Client: Which surface of the target, a bacterial PqqD family protein, does my 82-residue minibinder cover?

The target is MKDNRFSLDNFLKEEDKHNFVLYVPEIIHTNWKINDNGKVLLIFDVNNPITKIAAWLLKKKPNKDIEFDELCTSAWLNIDGEKCIFEIAKIQKQNSNDNFKDSLIRLIKFMHYIQGRRWIRYKKVKAKEDVDISK

The starting binder is SLIERLVEMNLEEFVEAMYSLSPEEVASLMDSATPAQRIKITRMTLEYAEQNPQLSQRSPEELRSLFERQMEIDEEELRRQQ

The predicted pose of the binder on its target:
Amino acid sequence: MKDNRFSLDNFLKEEDKHNFVLYVPEIIHTNWKINDNGKVLLIFDVNNPITKIAAWLLKKKPNKDIEFDELCTSAWLNIDGEKCIFEIAKIQKQNSNDNFKDSLIRLIKFMHYIQGRRWIRYKKVKAKEDVDISK
Amino acid sequence: SLIERLVEMNLEEFVEAMYSLSPEEVASLMDSATPAQRIKITRMTLEYAEQNPQLSQRSPEELRSLFERQMEIDEEELRRQQ
Repeated sequence: MKDNRFSLDNFLKEEDKHNFVLYVPEIIHTNWKINDNGKVLLIFDVNNPITKIAAWLLKKKPNKDIEFDELCTSAWLNIDGEKCIFEIAKIQKQNSNDNFKDSLIRLIKFMHYIQGRRWIRYKKVKAKEDVDISK
Repeated sequence: SLIERLVEMNLEEFVEAMYSLSPEEVASLMDSATPAQRIKITRMTLEYAEQNPQLSQRSPEELRSLFERQMEIDEEELRRQQ
């Protein structure tokens, strides 16, 4: 199967200091734990006015907490304020049967999602020469 | 009444009062509110959300869209009652 989405060779050839996979995430939402099943649970105080008004508008019960699936748990647990996204993807690959490009694309989507929720921020960008970009 | 007091509070007082209410009490209050009261409550809630984006599971953009749509509905209803 040919994969035409992300090319490691194209990434390696770019001299772009702003390449997103070199960004280093840091957790802002510190209220989380690991459940007995090994999955990350993000804990939210749902008693705040925002959640209660939104629940009324949507005709839903206020959600308390969010449990990450196995892949999202792995990504979250590897956010340490020191590893960039590429390095996190390499660690995830060691624990997955998926090809690296697909794993990296999924990780990028997850990072966009949790950053959009303000659960993380990016604190710095690594230079390519400081990152082991071998498979 | 509580809703009459809520809509006259500043943001800090409003938030403190809203924390004291259960989800069911908030729902009942919103169901019984006039369009004018709902606009004020929704606006204050959006202001709080923009200052505290980390408190919600939803993105700030999603919350703004949701709350602004509700305020538009209530504004239209208020105009119809004129």

Consultant: It covers a largely hydrophobic helix carrying the target's Pro49, Ile50, Ile53, Trp56 and Leu57, and reaches over to Phe44, Ile66 and Arg117. All structures and binding outcomes here are computed, not measured. Each round edits the best design so far, the template.

Client: Might leucine 21 to tryptophan with methionine 30 to leucine make it a weaker binder?

Consultant: Not weaker, just equivalent in the prediction. Position 21 keeps its backbone hydrogen bond to target Lys52, and leucine, like methionine, lies against target Ile53 and Trp56. The template stays.

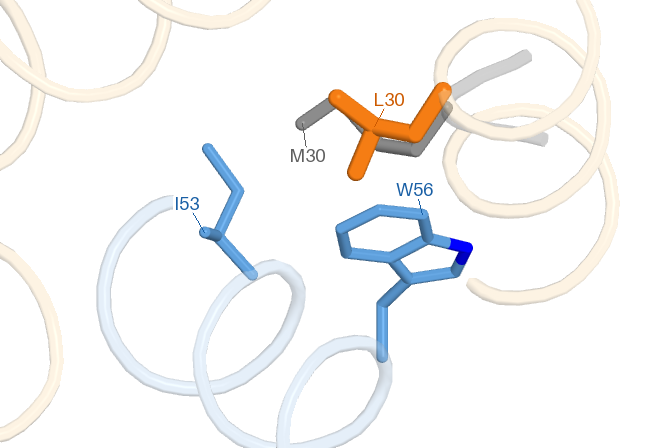
Methionine 30 to leucine, with the old side chain gray, the new one orange, and target Ile53 and Trp56 blue. Here and below, any dashes link polar atoms that lie close in one sampled model; the text goes by what most predictions agree on, which may be fewer bonds.

Client: How would you classify threonine 45 to lysine with arginine 58 to serine?

Consultant: As sharply reducing predicted affinity. Binder Thr45 rests on target Ile50 and Ile53, and Arg58 lies near target Lys60, but the variant cannot be placed reliably. A charge against those isoleucines is a plausible cause.

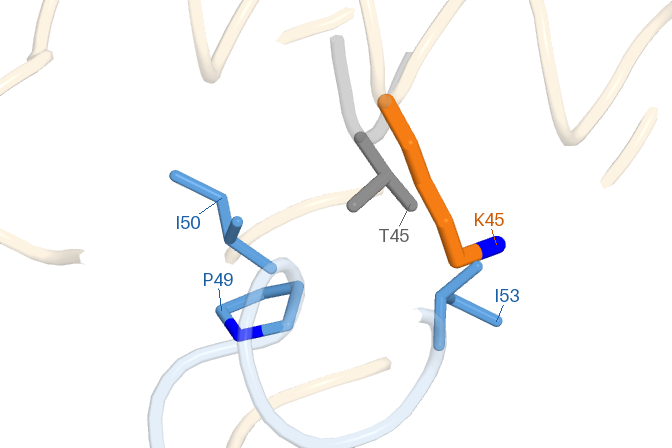
Threonine 45 to lysine, beside target Pro49, Ile50 and Ile53.

Client: Does aspartate 31 to isoleucine with glutamine 70 to leucine enhance binding?

Consultant: No, predicted binding is essentially unaltered. Position 31 trades a hydrogen bond to target Trp56 for nonpolar contact, while position 70 still meets target Trp56 and Leu57.

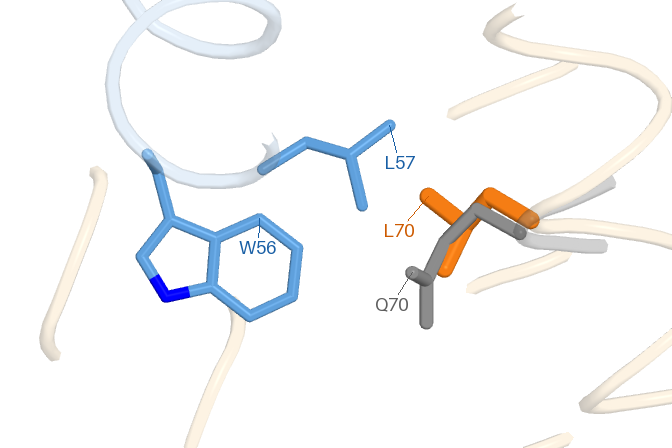
Glutamine 70 to leucine, beside target Trp56 and Leu57.

Client: Should I worry about leucine 55 to lysine with glutamine 57 to tyrosine?

Consultant: No, they seem to leave modelled binding alone. Tyrosine keeps glutamine's contacts with target Phe44, Asn63 and Ile66. Binder Lys55 leaves target Ile50 but makes a backbone hydrogen bond to target Asn48.

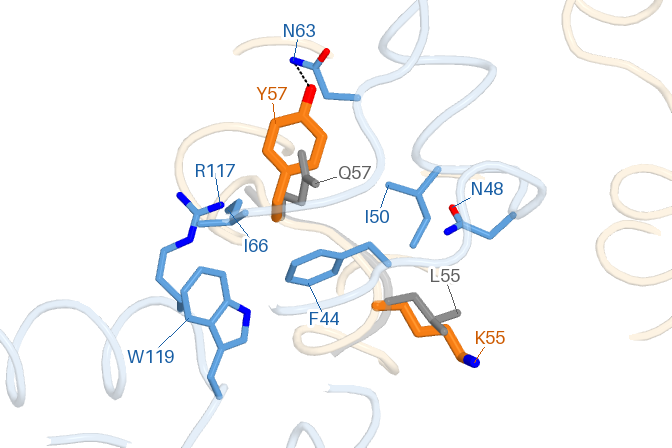
Glutamine 57 to tyrosine and leucine 55 to lysine, near target Phe44, Asn48, Ile50 and Ile66.

Client: Would arginine 58 to leucine with glutamine 70 to lysine weaken binding?

Consultant: It is predicted to be stronger, in fact, and both edits enter the template. Binder Leu58 only grazes the target's own Leu58, but removes a positive charge near target Lys60. Binder Lys70 still meets target Trp56 and Leu57. Less repulsion may help, although that charge pairing also disappears in two earlier rounds without benefit.

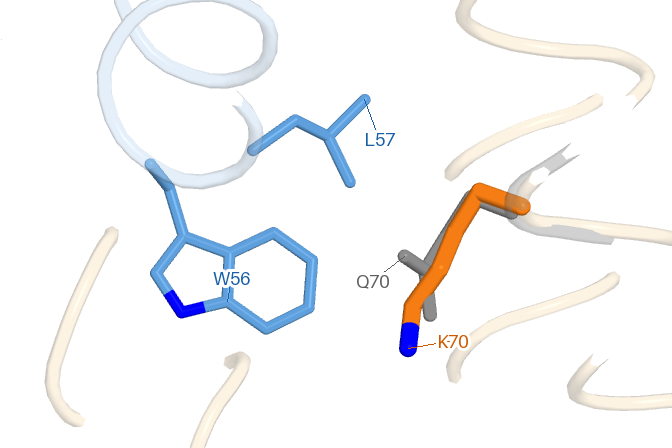
Glutamine 70 to lysine, beside target Trp56 and Leu57.

Client: How do you class aspartate 31 to alanine with phenylalanine 67 to aspartate?

Consultant: Strongly affinity-reducing, by prediction. Binder Phe67 covers target Ile53, Ala54 and Leu57, whereas aspartate finds no lasting contact, probably because its charge suits that greasy patch poorly. Alanine also forfeits the hydrogen bond to target Trp56.

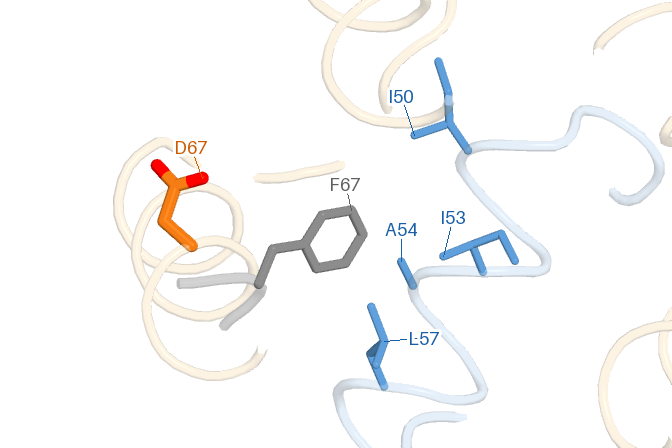
Phenylalanine 67 to aspartate, near target Ile53, Ala54 and Leu57.

Client: Does methionine 30 to phenylalanine with glutamine 57 to proline improve binding?

Consultant: Yes, predicted binding improves greatly, and both join the template. Phenylalanine keeps the contacts with target Ile53 and Trp56. Proline gives up a hydrogen bond to target Asn63 but nestles against it, along with target Phe44 and Ile66. Nearby, binder Gln51 and Pro53 gain backbone hydrogen bonds to target Arg118 and Arg117, respectively. Proline may stiffen the loop usefully, though neither edit is isolated.

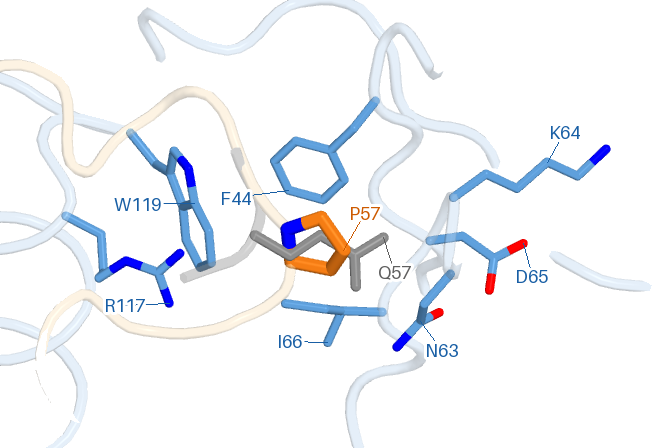
Glutamine 57 to proline, near target Phe44, Asn63, Ile66 and Arg117.

Client: Should tyrosine 19 to serine with threonine 45 to methionine concern me?

Consultant: Yes, binding is predicted to worsen greatly. Binder Tyr19 spans target Asn47, Asn48 and Pro49, and of these serine reaches only Pro49. Methionine adds target Pro49 to threonine's contacts, but may be too long for the site.

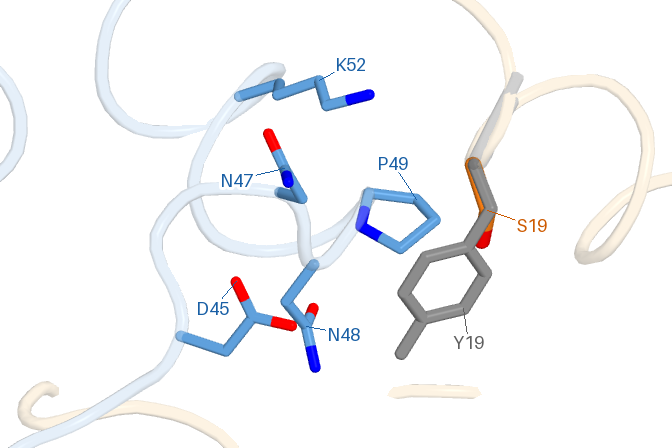
Tyrosine 19 to serine, near target Asn47, Asn48 and Pro49.

Client: I wonder whether alanine 49 to leucine with serine 59 to asparagine gives a weaker binder.

Consultant: Yes, far weaker in the model. Leucine still touches target Ile50, and asparagine, replacing a barely engaged serine, bonds to the backbone of target Gly116. However, binder Gln51 and Pro53 lose their backbone bonds to the target's arginines, suggesting a displaced loop.

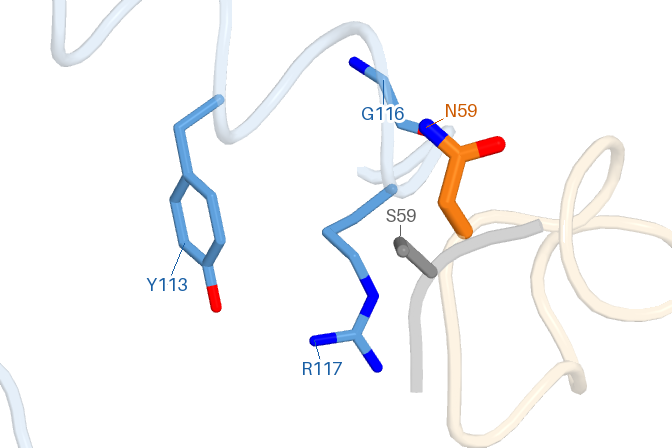
Serine 59 to asparagine, near target Tyr113, Gly116 and Arg117.

Client: Classify methionine 18 to tryptophan with threonine 45 to tryptophan.

Consultant: Predicted to be strongly affinity-reducing. Both rings keep their predecessors' contacts around target Ile53, yet binder Asp31 loses its bond to target Trp56, and binder Phe67 leaves target Ala54. The bulk may prop the helices apart.

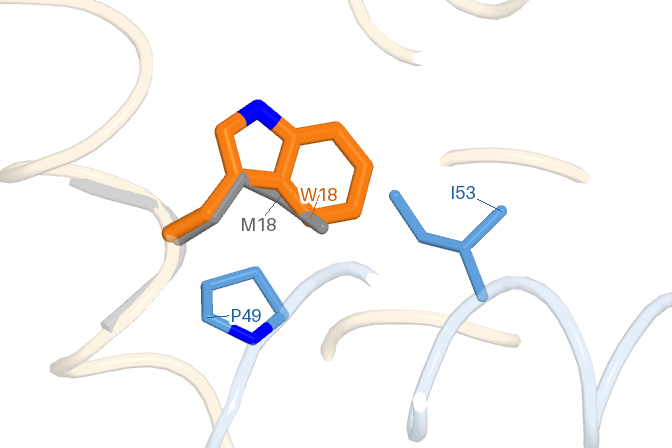
Methionine 18 to tryptophan, beside target Pro49 and Ile53.

Client: Does phenylalanine 30 to tyrosine with leucine 63 to tyrosine enhance binding?

Consultant: No, it reduces predicted binding. Position 30 shifts from target Ile53 to Leu57 while keeping Trp56. Position 63 stays on target Ile50 and adds Ala54, as binder Leu66 loses target Ala54 and Leu57, perhaps through crowding.

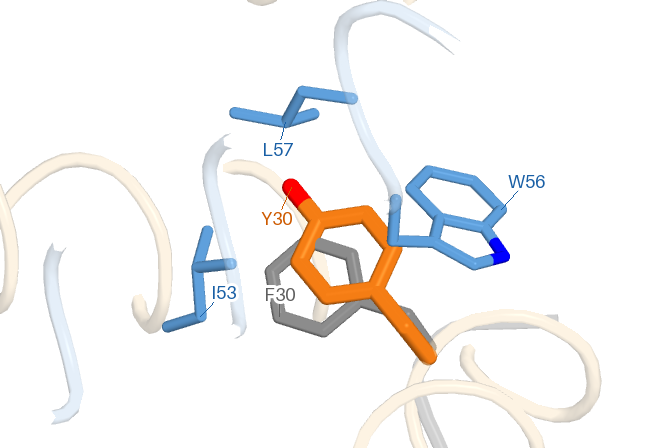
Phenylalanine 30 to tyrosine, beside target Ile53, Trp56 and Leu57.

Client: Is leucine 58 to serine with leucine 66 to lysine cause for worry?

Consultant: No, expected binding is about the same. Position 58 bonds to target Arg117 through its backbone, which serine preserves. Binder Lys66 loses target Ala54 and Leu57 and approaches target Lys60, keeping only its contact with target Leu58. The contacts don't explain that tolerance.

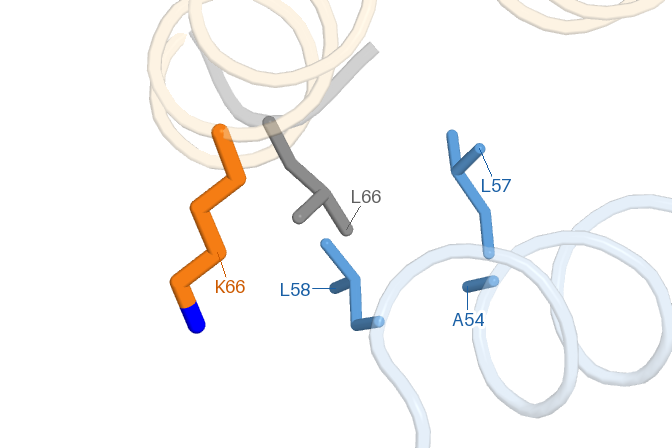
Leucine 66 to lysine, near target Ala54, Leu57 and Leu58.

Client: Might threonine 45 to isoleucine with leucine 66 to lysine weaken the binder?

Consultant: Not weaker, just comparable in the prediction. Lysine again keeps only target Leu58. Isoleucine retains target Ile50 and Ile53 and adds Pro49; compact and branched like threonine, it may fit where longer side chains struggle.

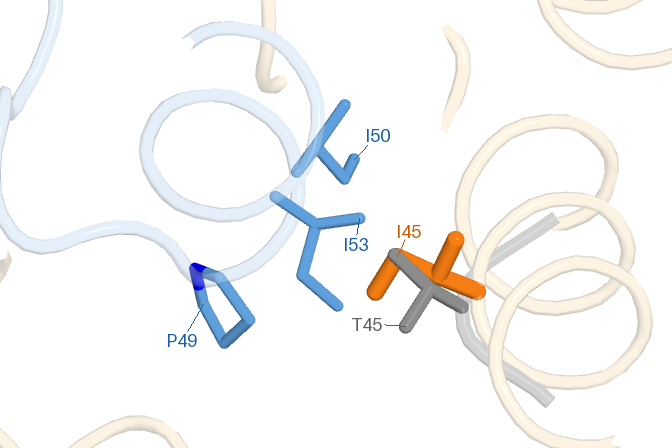
Threonine 45 to isoleucine, beside target Pro49, Ile50 and Ile53.

Client: Where would you place glutamine 54 to threonine with serine 56 to glutamine?

Consultant: As greatly reducing computed affinity. Binder Gln54 and Ser56 both make backbone hydrogen bonds to target Arg117. Threonine bonds to target His29 instead, the new glutamine leans on target Ile50, and binder Gln51 and Pro53 lose their bonds too. The loop seems to settle differently.

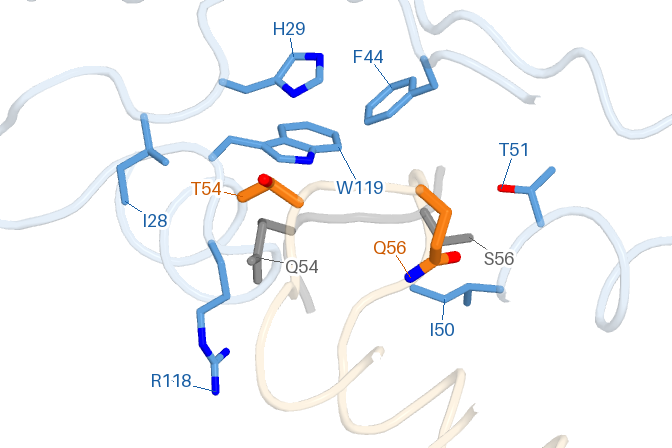
Glutamine 54 to threonine and serine 56 to glutamine, near target His29, Ile50, Arg118 and Trp119.

Client: Does tyrosine 19 to valine with phenylalanine 67 to leucine strengthen binding?

Consultant: No, predicted binding falls steeply. Valine loses target Asn48 and Pro49, and leucine loses target Ile53 and Ala54. Each covers less than the ring it replaces, so either could be responsible.

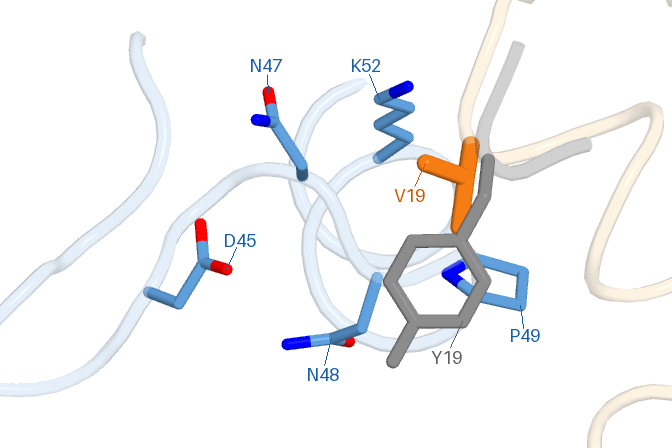
Tyrosine 19 to valine, near target Asn47, Asn48 and Pro49.

Client: Should I be uneasy about threonine 42 to isoleucine with proline 57 to glutamine?

Consultant: Yes, binding is predicted to be much worse. Neither residue at position 42 steadily touches the target. Glutamine regains its bond to target Asn63, but the backbone bonds from binder Gln51 and Pro53 vanish, supporting the idea that proline organizes the loop.

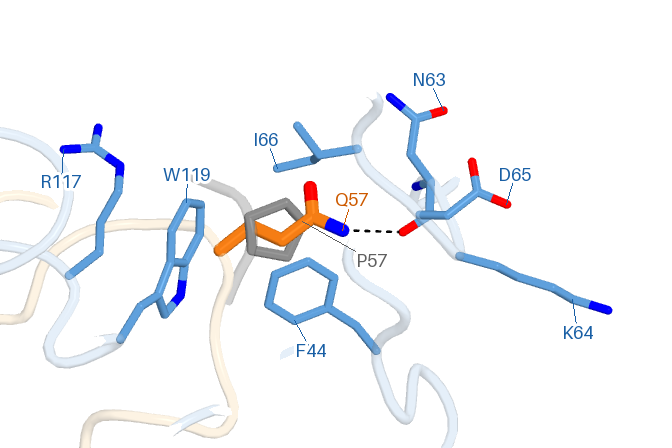
Proline 57 to glutamine, near target Phe44, Asn63, Ile66 and Arg117.

Client: Would tyrosine 19 to glycine with isoleucine 41 to methionine make a weaker binder?

Consultant: Yes, weaker as modelled. Glycine gives up target Asn47, Asn48 and Pro49, making only a backbone bond to target Lys52. Position 41 loses just a glancing touch on target Ile53, so the missing ring is the likelier cause.

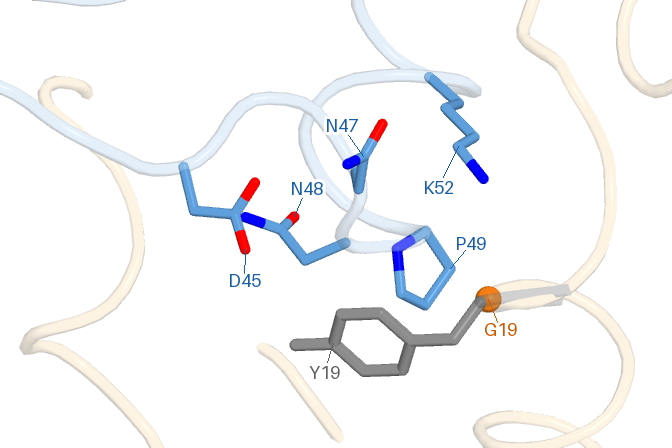
Tyrosine 19 to glycine, near target Asn47, Asn48, Pro49 and Lys52.

Client: How would you classify glutamate 8 to alanine with glutamine 54 to glutamate?

Consultant: Neutral, by prediction. Position 8 has no lasting target contact either way. Binder Glu54 keeps glutamine's backbone bonds to target Arg117 and Trp119, and its new salt bridge with target Arg118 brings no evident gain.

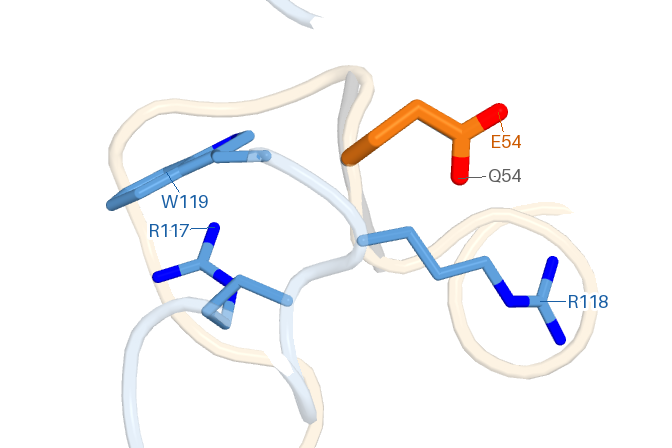
Glutamine 54 to glutamate, beside target Arg117, Arg118 and Trp119.

Client: Which design comes out best?

Consultant: The template carrying methionine 30 to phenylalanine, glutamine 57 to proline, arginine 58 to leucine and glutamine 70 to lysine, which is predicted to bind far better than the start.

Its sequence is SLIERLVEMNLEEFVEAMYSLSPEEVASLFDSATPAQRIKITRMTLEYAEQNPQLSPLSPEELRSLFERKMEIDEEELRRQQ

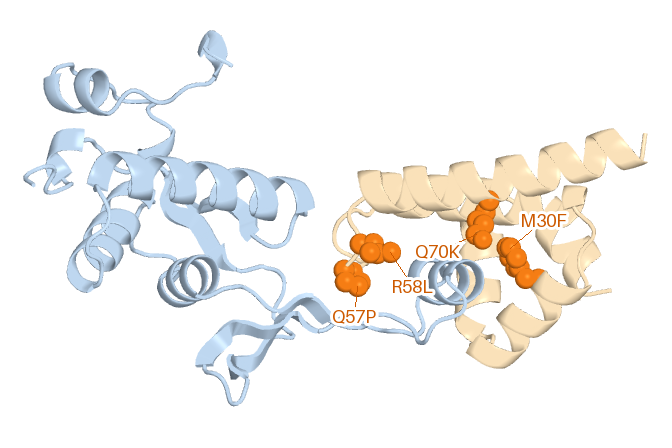
The final complex, with the target pale blue, the binder pale orange and the side chains that differ from the start as orange spheres.

Client: What does this target want from a binder?

Consultant: Since the edits come in pairs, single positions are judged by inference. The predictions favor close hydrophobic cover of the target helix by binder Met18, Phe30, Leu63 and Phe67, with Tyr19 across the helix's start. They favor compact threonine or isoleucine at binder position 45 and alanine at 49. In the binder's loop, they favor Pro57, Ser56, glutamine or glutamate at 54, and uncharged leucine or serine at 58, with the backbone bonded to target Arg117, Arg118 and Trp119. Binder positions 21, 55 and 66 appear more forgiving. The predictions argue against shrinking the rings at 19 and 67, putting charge at 45 or 67, adding bulk against target Ile50, and disturbing the loop's backbone bonds.